Nanobody design against a putative conjugative transposon protein

The starting design was a nanobody modelled with all three CDR loops against a largely helical face of a putative conjugative transposon protein from the Terrabacteria group. Every structure and binding outcome here came from computation rather than measurement. Numbering runs sequentially along each chain, not by an antibody scheme.

Target: MRRYLFDEHTIIANKTLAKEIGLNEALILQQINYWIEINKKTGKNFYEGRYWAYNSIRSWRENDFDYMSLDTVKRTFVKLEKQGYLISGNFNKDPRDKTKWYTIDEEKLFELYEKI

Starting design: QVQLVETGGGLVQTGGSLRLSCKASGRTDIIYIMGWFRQAPGKERDFVAKIFTRSGRTTYADSVKGRFTISRDNASNMVYLLMNNLKPEDTAVYYCAASTQLLLLRLDEEEFDYWGQGTQVTVSS

Predicted complex (target, then binder):
Amino acid sequence: MRRYLFDEHTIIANKTLAKEIGLNEALILQQINYWIEINKKTGKNFYEGRYWAYNSIRSWRENDFDYMSLDTVKRTFVKLEKQGYLISGNFNKDPRDKTKWYTIDEEKLFELYEKI
Amino acid sequence: QVQLVETGGGLVQTGGSLRLSCKASGRTDIIYIMGWFRQAPGKERDFVAKIFTRSGRTTYADSVKGRFTISRDNASNMVYLLMNNLKPEDTAVYYCAASTQLLLLRLDEEEFDYWGQGTQVTVSS
């Protein structure tokens, strides 16, 4: 059986978002939104008035962003936090566990939409 | 998942005031923005005002700035539109709306995904 270019999973990026914040940033933000939407539907990971996604950077890379290097994933998360699009937190039961939880700053994102 | 019910419409004279109310129920935990829109006969639905549920930041259409005020009661999930100095041009069906999605995948995707049934406001001379 012959494989065509589009008979595998494809990565889809919002072109306007990618132009405004960067391609890797758009892809990571879109994937975090995907998990947040799942958690909204299931009622999971609700803290401080927001739904969160929880994972280590290594697990994010292995499970969601295996087409990026680990360093690229790390740098992209840091950049999104610095720009204010991502908020990090820690809701781990063990306070010594430093694995970050992530959510999206809705007002920062909507401010971006208003500029486009 | 989200239900919106408007009240407070009616008939009012030019220069008068009216306050619209919108009660949100159901999954109010997923609402990021509440807003008001209006539709006059034969016209498209127009933006009036919006409010971010977390911060209370507001945005207004130019045509209503200084006359209309959107506000929110955090405890009751009520959103209000206080309309002062009403003009015949303000005659329309007013709709409450809510936005529950953070990321729009397409440029033509609607920002507001839940709508009330509307309440009539008629401003007579």

CDR1 lay against the target's Lys40, Phe46 and Tyr51, and shared target Phe110 with CDR2. The arginines of CDR2 paired with target Glu106 and Glu107, while CDR3 laid a run of leucines near target Ile104, Leu109 and Tyr113. This was the initial working design.

The first mutant had valine in place of Ile30, threonine in place of Tyr32 and isoleucine in place of Leu107. After these mutations, the binder was expected to bind far more loosely. It could not be placed reliably on the target. Tyr32 had hydrogen-bonded to target Lys40 and rested against Glu106 and Phe110, a span probably beyond threonine.

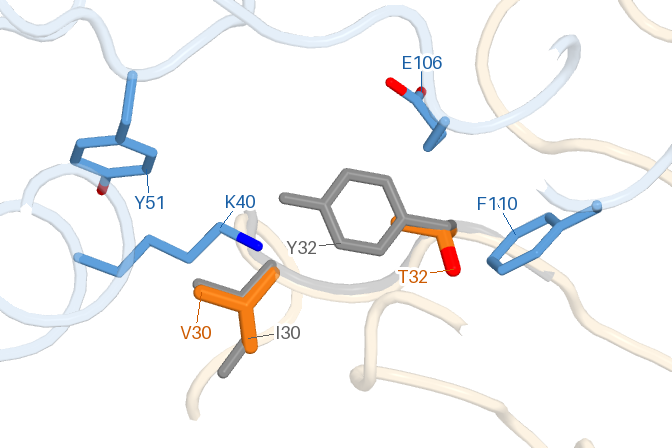
Threonine in place of Tyr32 and valine in place of Ile30 near target Lys40 and Phe110, with old side chains gray, new ones orange and target residues blue. In every panel, a dashed line is a polar contact in that particular model; the text follows the consensus of the predictions, so the two can differ.

With glutamate in place of Asp29, glutamine in place of Arg54 and valine in place of Leu107, the mutant was predicted in simulations to bind far less favorably than the working design. No dependable pose emerged. Arg54 had hydrogen-bonded to the target backbone at Glu48 and Gly49 and formed a salt bridge with Glu106, which neutral glutamine cannot do.

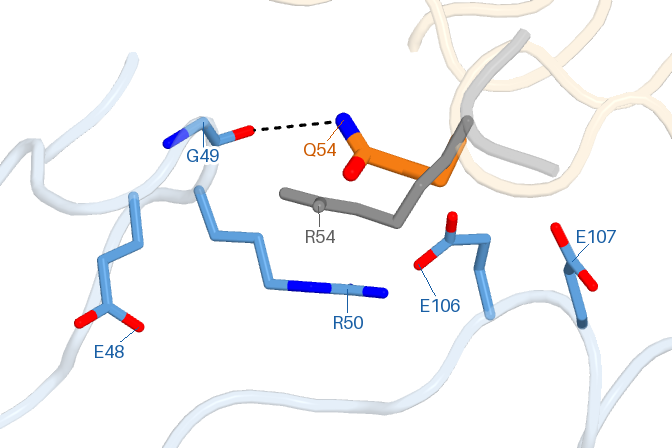
Glutamine in place of Arg54, near target Glu48, Gly49 and Glu106.

The predicted binding call for lysine in place of Tyr32, tryptophan in place of Phe52 and proline in place of Leu105 was a large loss. The complex was too uncertain to read. Both original rings had touched target Phe110, and proline lacks the backbone NH that Leu105 may have offered target Asn14.

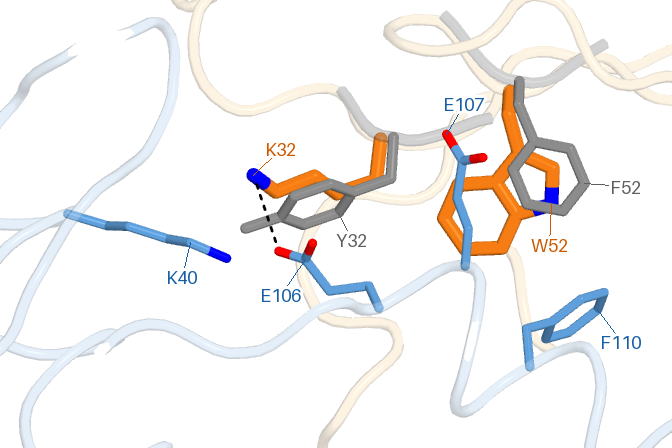
Lysine in place of Tyr32 and tryptophan in place of Phe52, near target Lys40 and Phe110.

Modelling suggested that glutamine in place of Arg27, arginine in place of Tyr32 and asparagine in place of Leu102 greatly loosened binding. The binder found no settled position. Arg27 had hydrogen-bonded to target Lys40 and Tyr51, and polar asparagine seemed a poor substitute for a leucine resting on target Ile104.

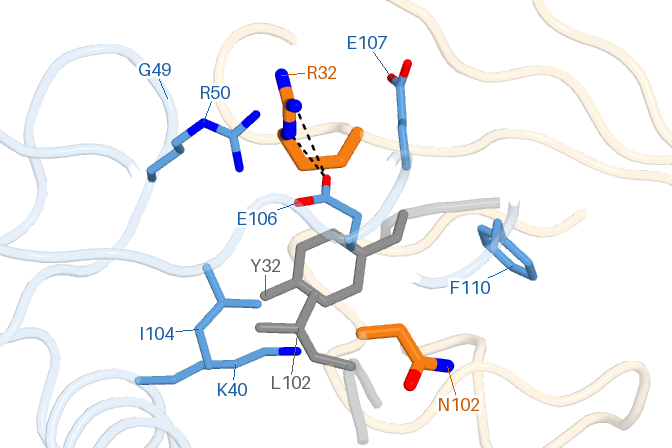
Arginine in place of Tyr32 and asparagine in place of Leu102, near target Lys40, Ile104 and Phe110.

Next came arginine in place of Tyr32, methionine in place of Leu104 and phenylalanine in place of Leu105: this mutant was predicted to bind far more weakly. Its placement was unreliable. Losing the tyrosine ring was again a suspect, as was disturbing Leu104 against target Tyr113.

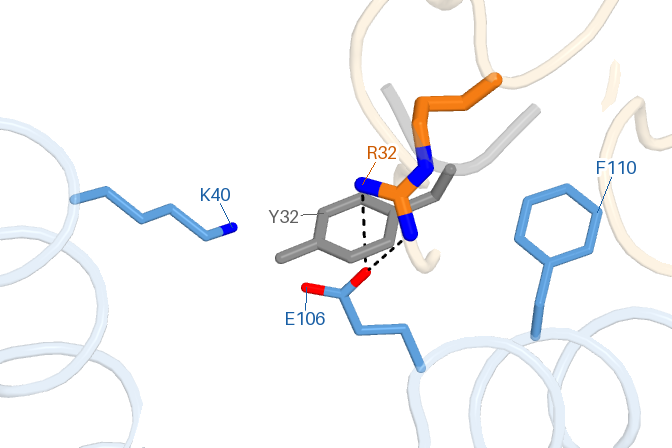
Arginine in place of Tyr32, near target Lys40, Glu106 and Phe110.

Given tryptophan in place of Gln101, alanine in place of Leu102 and histidine in place of Leu105, the binder was expected to bind much more loosely. No trustworthy pose was found. Gln101 had only grazed the target, but alanine probably gave up much of Leu102's contact with target Ile104 and Glu106.

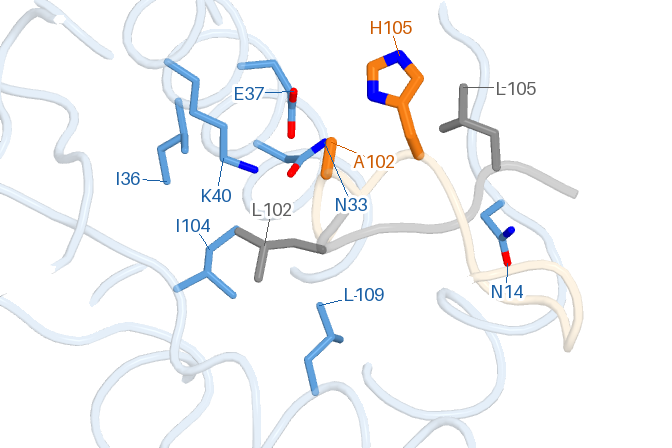
Alanine in place of Leu102 and histidine in place of Leu105, laid onto the earlier pose near target Asn14 and Ile104.

With leucine in place of Ser99, valine in place of Thr100 and arginine in place of Gln101, the mutant was predicted in simulations to bind more favorably. Ser99 had made no lasting contact, whereas Leu99 rested on target Phe110, as Leu102 now did too. Val100 kept the backbone hydrogen bond to target Lys40, and Arg101 only brushed Glu37. Fuller nonpolar cover of the target's Phe110 ring plausibly helped, though no mutation was tested alone. This became the working design.

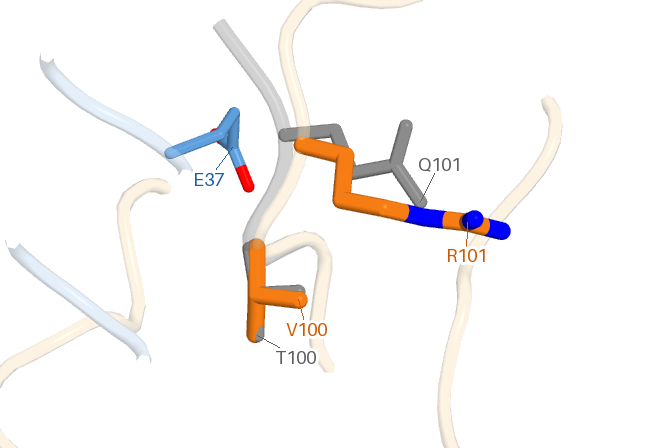
Valine in place of Thr100 and arginine in place of Gln101, near target Glu37.

The predicted call for valine in place of Met34, phenylalanine in place of Leu103 and serine in place of Glu111 was a gain. Leu103 had no stable contact in the working design, but Phe103 lay against target Leu29, Gln30, Asn33 and Leu109. Binder Leu102 gained a backbone hydrogen bond to target Tyr113, and Leu104 settled against that ring. Binder positions 34 and 111 stayed clear of the target, so the phenylalanine filling a partly nonpolar site was the likeliest cause. All three mutations passed into the working design.

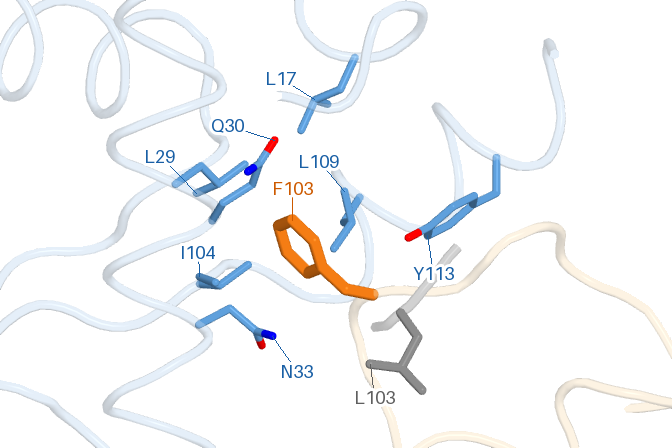
Phenylalanine in place of Leu103, among target Leu29, Gln30, Asn33 and Leu109.

The model suggested that tyrosine in place of Ile33, aspartate in place of Arg54 and valine in place of Leu107 sharply loosened binding. The pose was left uncertain. Aspartate brought negative charge toward a glutamate-rich part of the target, and tyrosine may have crowded target Phe110, where Ile33 had rested.

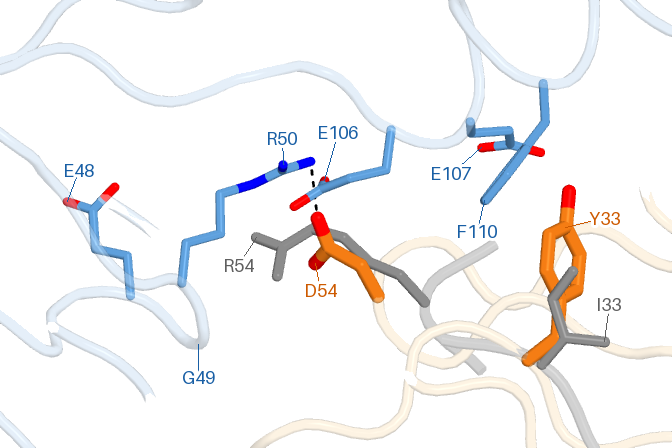
Aspartate in place of Arg54 and tyrosine in place of Ile33, near target Glu48, Glu106 and Phe110.

Then came serine in place of Arg54, leucine in place of Phe103 and valine in place of Leu104: the mutant was predicted to bind more weakly. Ser54 hydrogen-bonded to target Glu106 but lost the backbone bonds to Glu48 and Gly49. Leu103 occupied the phenylalanine's site without reaching target Leu29, while Val104 held on to target Tyr113. Shorter reach at binder positions 54 and 103 could account for the loss.

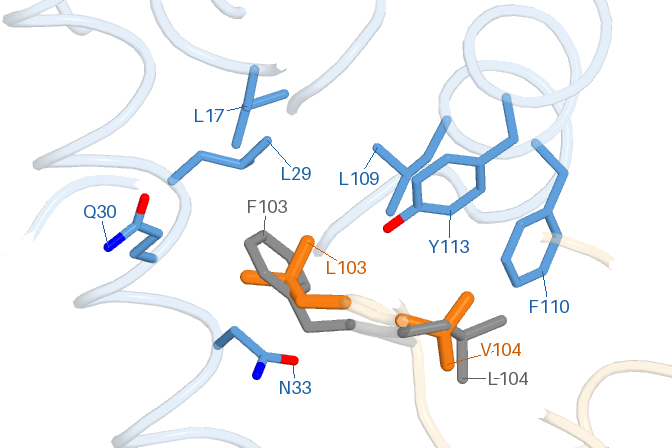
Leucine in place of Phe103 and valine in place of Leu104, near target Leu29, Leu109 and Tyr113.

After the introduction of proline in place of Arg54, tryptophan in place of Phe103 and phenylalanine in place of Leu104, the binder was expected to bind far more loosely. Pro54 touched target Arg50 and Glu106 but lost the arginine's hydrogen bonds. Trp103 made no lasting contact, perhaps being too bulky for the site, and Phe104 only skimmed target Asn14 and Tyr113.

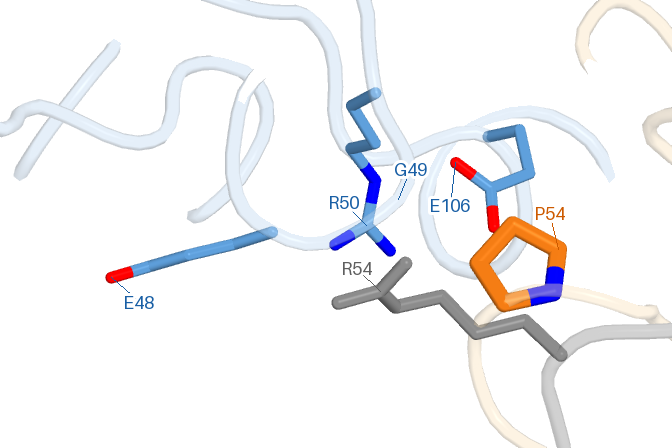
Proline in place of Arg54, near target Gly49, Arg50 and Glu106.

With leucine in place of Ile30, tyrosine in place of Phe52 and aspartate in place of Thr59, the mutant was computed to bind much less favorably. Leu30 still met target Lys40, and Tyr52 added a hydrogen bond to target Glu114. However, Asp59 put a like charge beside that glutamate, which may have outweighed the new bond. Binder Arg57 also lost its salt bridge to target Glu107, and Val100 its bond to target Lys40.

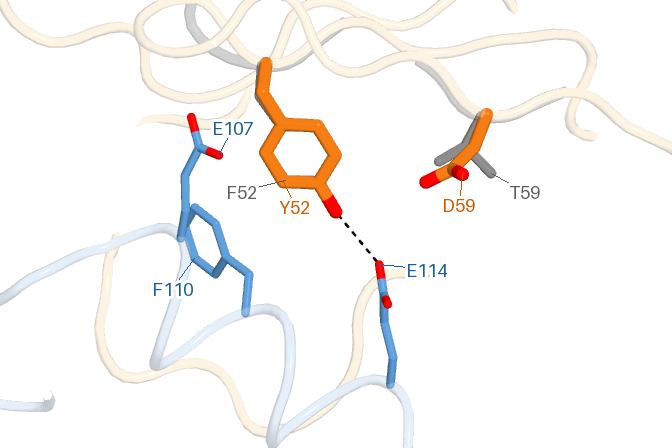
Tyrosine in place of Phe52 and aspartate in place of Thr59, near target Glu107, Phe110 and Glu114.

The predicted call for aspartate in place of Ile30, serine in place of Phe103 and tyrosine in place of Leu104 was a heavy loss. The binder could not be positioned with any certainty. Small polar side chains had replaced nonpolar contacts with target Lys40 and the site around Leu109, probably leaving both poorly covered.

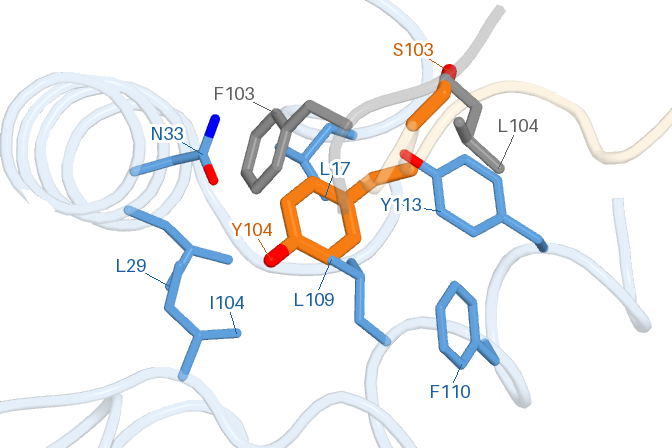
Serine in place of Phe103 and tyrosine in place of Leu104, laid onto the earlier pose near target Leu29, Leu109 and Tyr113.

The modelled complex suggested that serine in place of Tyr32, threonine in place of Leu104 and valine in place of Leu107 greatly loosened binding. Ser32 scarcely reached target Glu106 and Phe110. Both shortened CDR3 residues left target Tyr113, and Leu102 lost its backbone bond there. The smaller side chains apparently could not cover the target's rings.

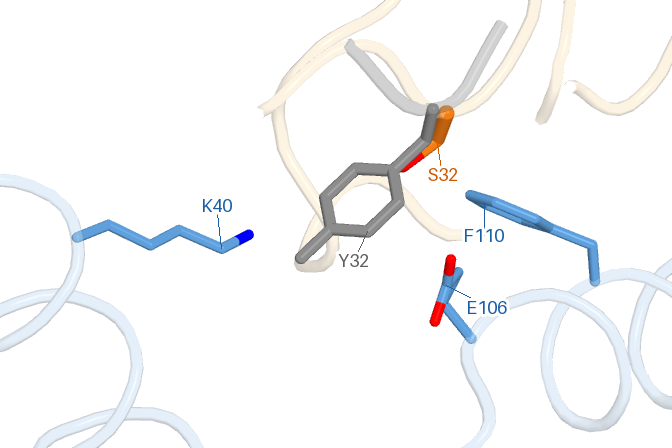
Serine in place of Tyr32, near target Lys40, Glu106 and Phe110.

Another mutant had leucine in place of Ile33, proline in place of Leu102 and tyrosine in place of Leu104: it was predicted to bind far more weakly. It yielded no reliable complex. Proline restricts the backbone and may have distorted the stretch where Leu102 and Leu104 had hydrogen-bonded to target Tyr113.

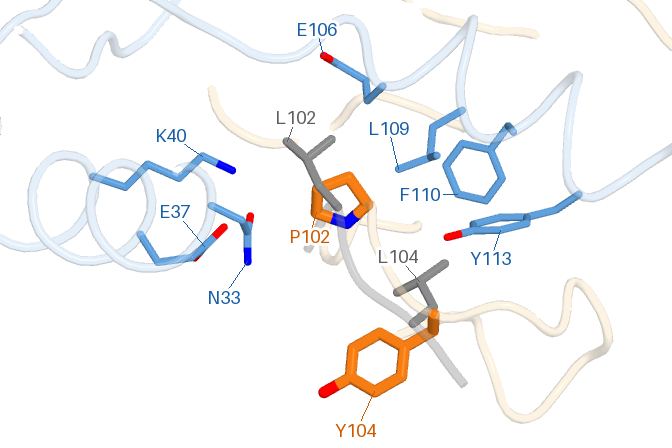
Proline in place of Leu102 and tyrosine in place of Leu104, near target Glu106, Phe110 and Tyr113.

With phenylalanine in place of Tyr32, glycine in place of Arg57 and phenylalanine in place of Leu107, the binder was expected to bind much more loosely. Phe32 kept the tyrosine's contacts, but Gly57 gave up the salt bridges to target Glu107 and Glu114, and Phe107 met target Phe110 instead of Tyr113. The binder shifted, and Phe103 lost touch with target Leu29 and Gln30, suggesting that these anchors depended on one another.

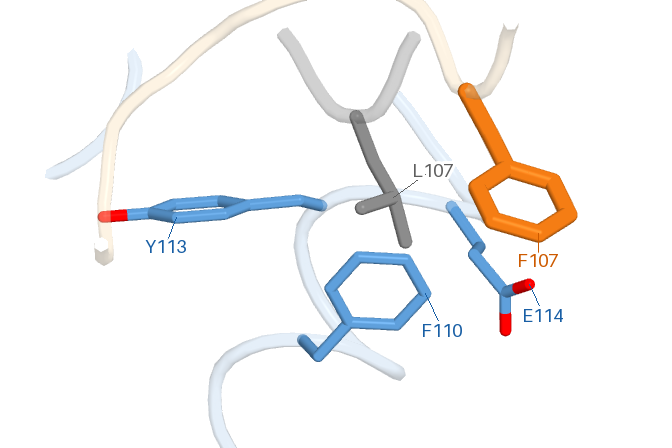
Phenylalanine in place of Leu107, near target Phe110, Tyr113 and Glu114.

In simulations, the mutant with serine in place of Arg54, glycine in place of Phe103 and serine in place of Glu110 was predicted to bind far less favorably. Ser54 hydrogen-bonded to target Arg50 and Glu106 instead of the Glu48 and Gly49 backbone, and binder position 110 remained out of contact. Gly103 vacated the site by target Leu109, which may explain why this fared worse than the earlier pairing of Ser54 with Leu103.

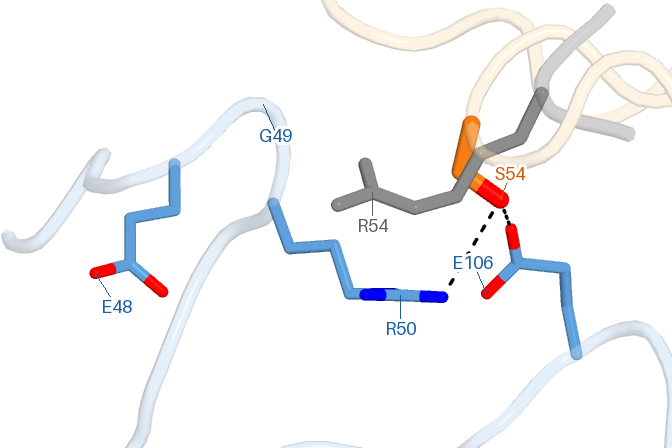
Serine in place of Arg54, near target Gly49, Arg50 and Glu106.

The predicted call for tryptophan in place of Asp29, lysine in place of Thr59 and tyrosine in place of Leu104 was a loss. Trp29 kept the aspartate's contacts and lay against target Tyr51, while Lys59, like the threonine, hardly met target Glu114. Tyr104 lost the leucine's backbone bond and close fit to target Tyr113, a plausible cause, and binder Arg54 also let go of target Glu48.

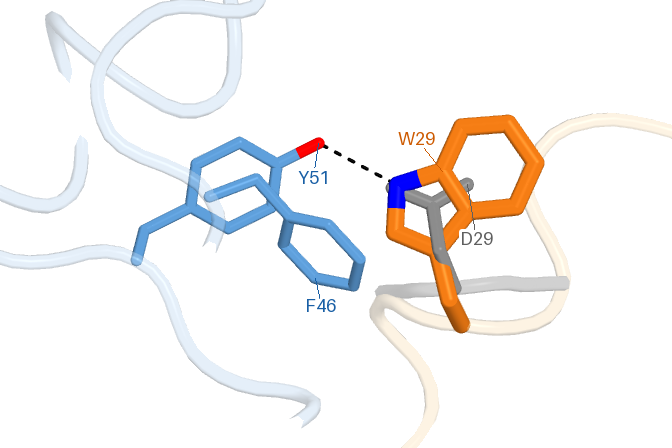
Tryptophan in place of Asp29, near target Phe46 and Tyr51.

The best design overall carried Val34, Leu99, Val100, Arg101, Phe103 and Ser111. It had a confidently modelled interface and was predicted to bind far better than the start.

Final design: QVQLVETGGGLVQTGGSLRLSCKASGRTDIIYIVGWFRQAPGKERDFVAKIFTRSGRTTYADSVKGRFTISRDNASNMVYLLMNNLKPEDTAVYYCAALVRLFLLRLDEESFDYWGQGTQVTVSS

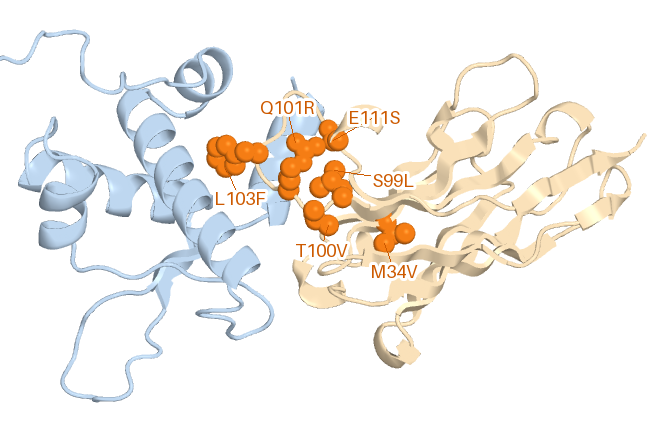
The whole final complex, with the target pale blue, the binder pale orange and side chains that differ from the start as orange spheres.

The predictions favored close nonpolar cover of the target's Phe110 and Tyr113, though mutations always came in groups and individual roles remain inferences. Binder Tyr32, Ile33, Phe52 and Leu99 surrounded Phe110, while Leu102, Leu104 and Leu107 held Tyr113 through side-chain contact and backbone hydrogen bonds. Phenylalanine at binder position 103 best suited the site around target Leu29 and Leu109. At the edges, the models favored Arg54 reaching the target's Glu48 and Gly49 backbone and Arg57 pairing with Glu107 and Glu114, with Arg27, Asp29 and Ile30 holding the region of target Lys40 and Tyr51. They disfavored small or charged residues at binder position 32, very small or oversized ones at 103, aromatic ones at 104, prolines in the contacting loops, and acidic side chains facing the target's glutamates.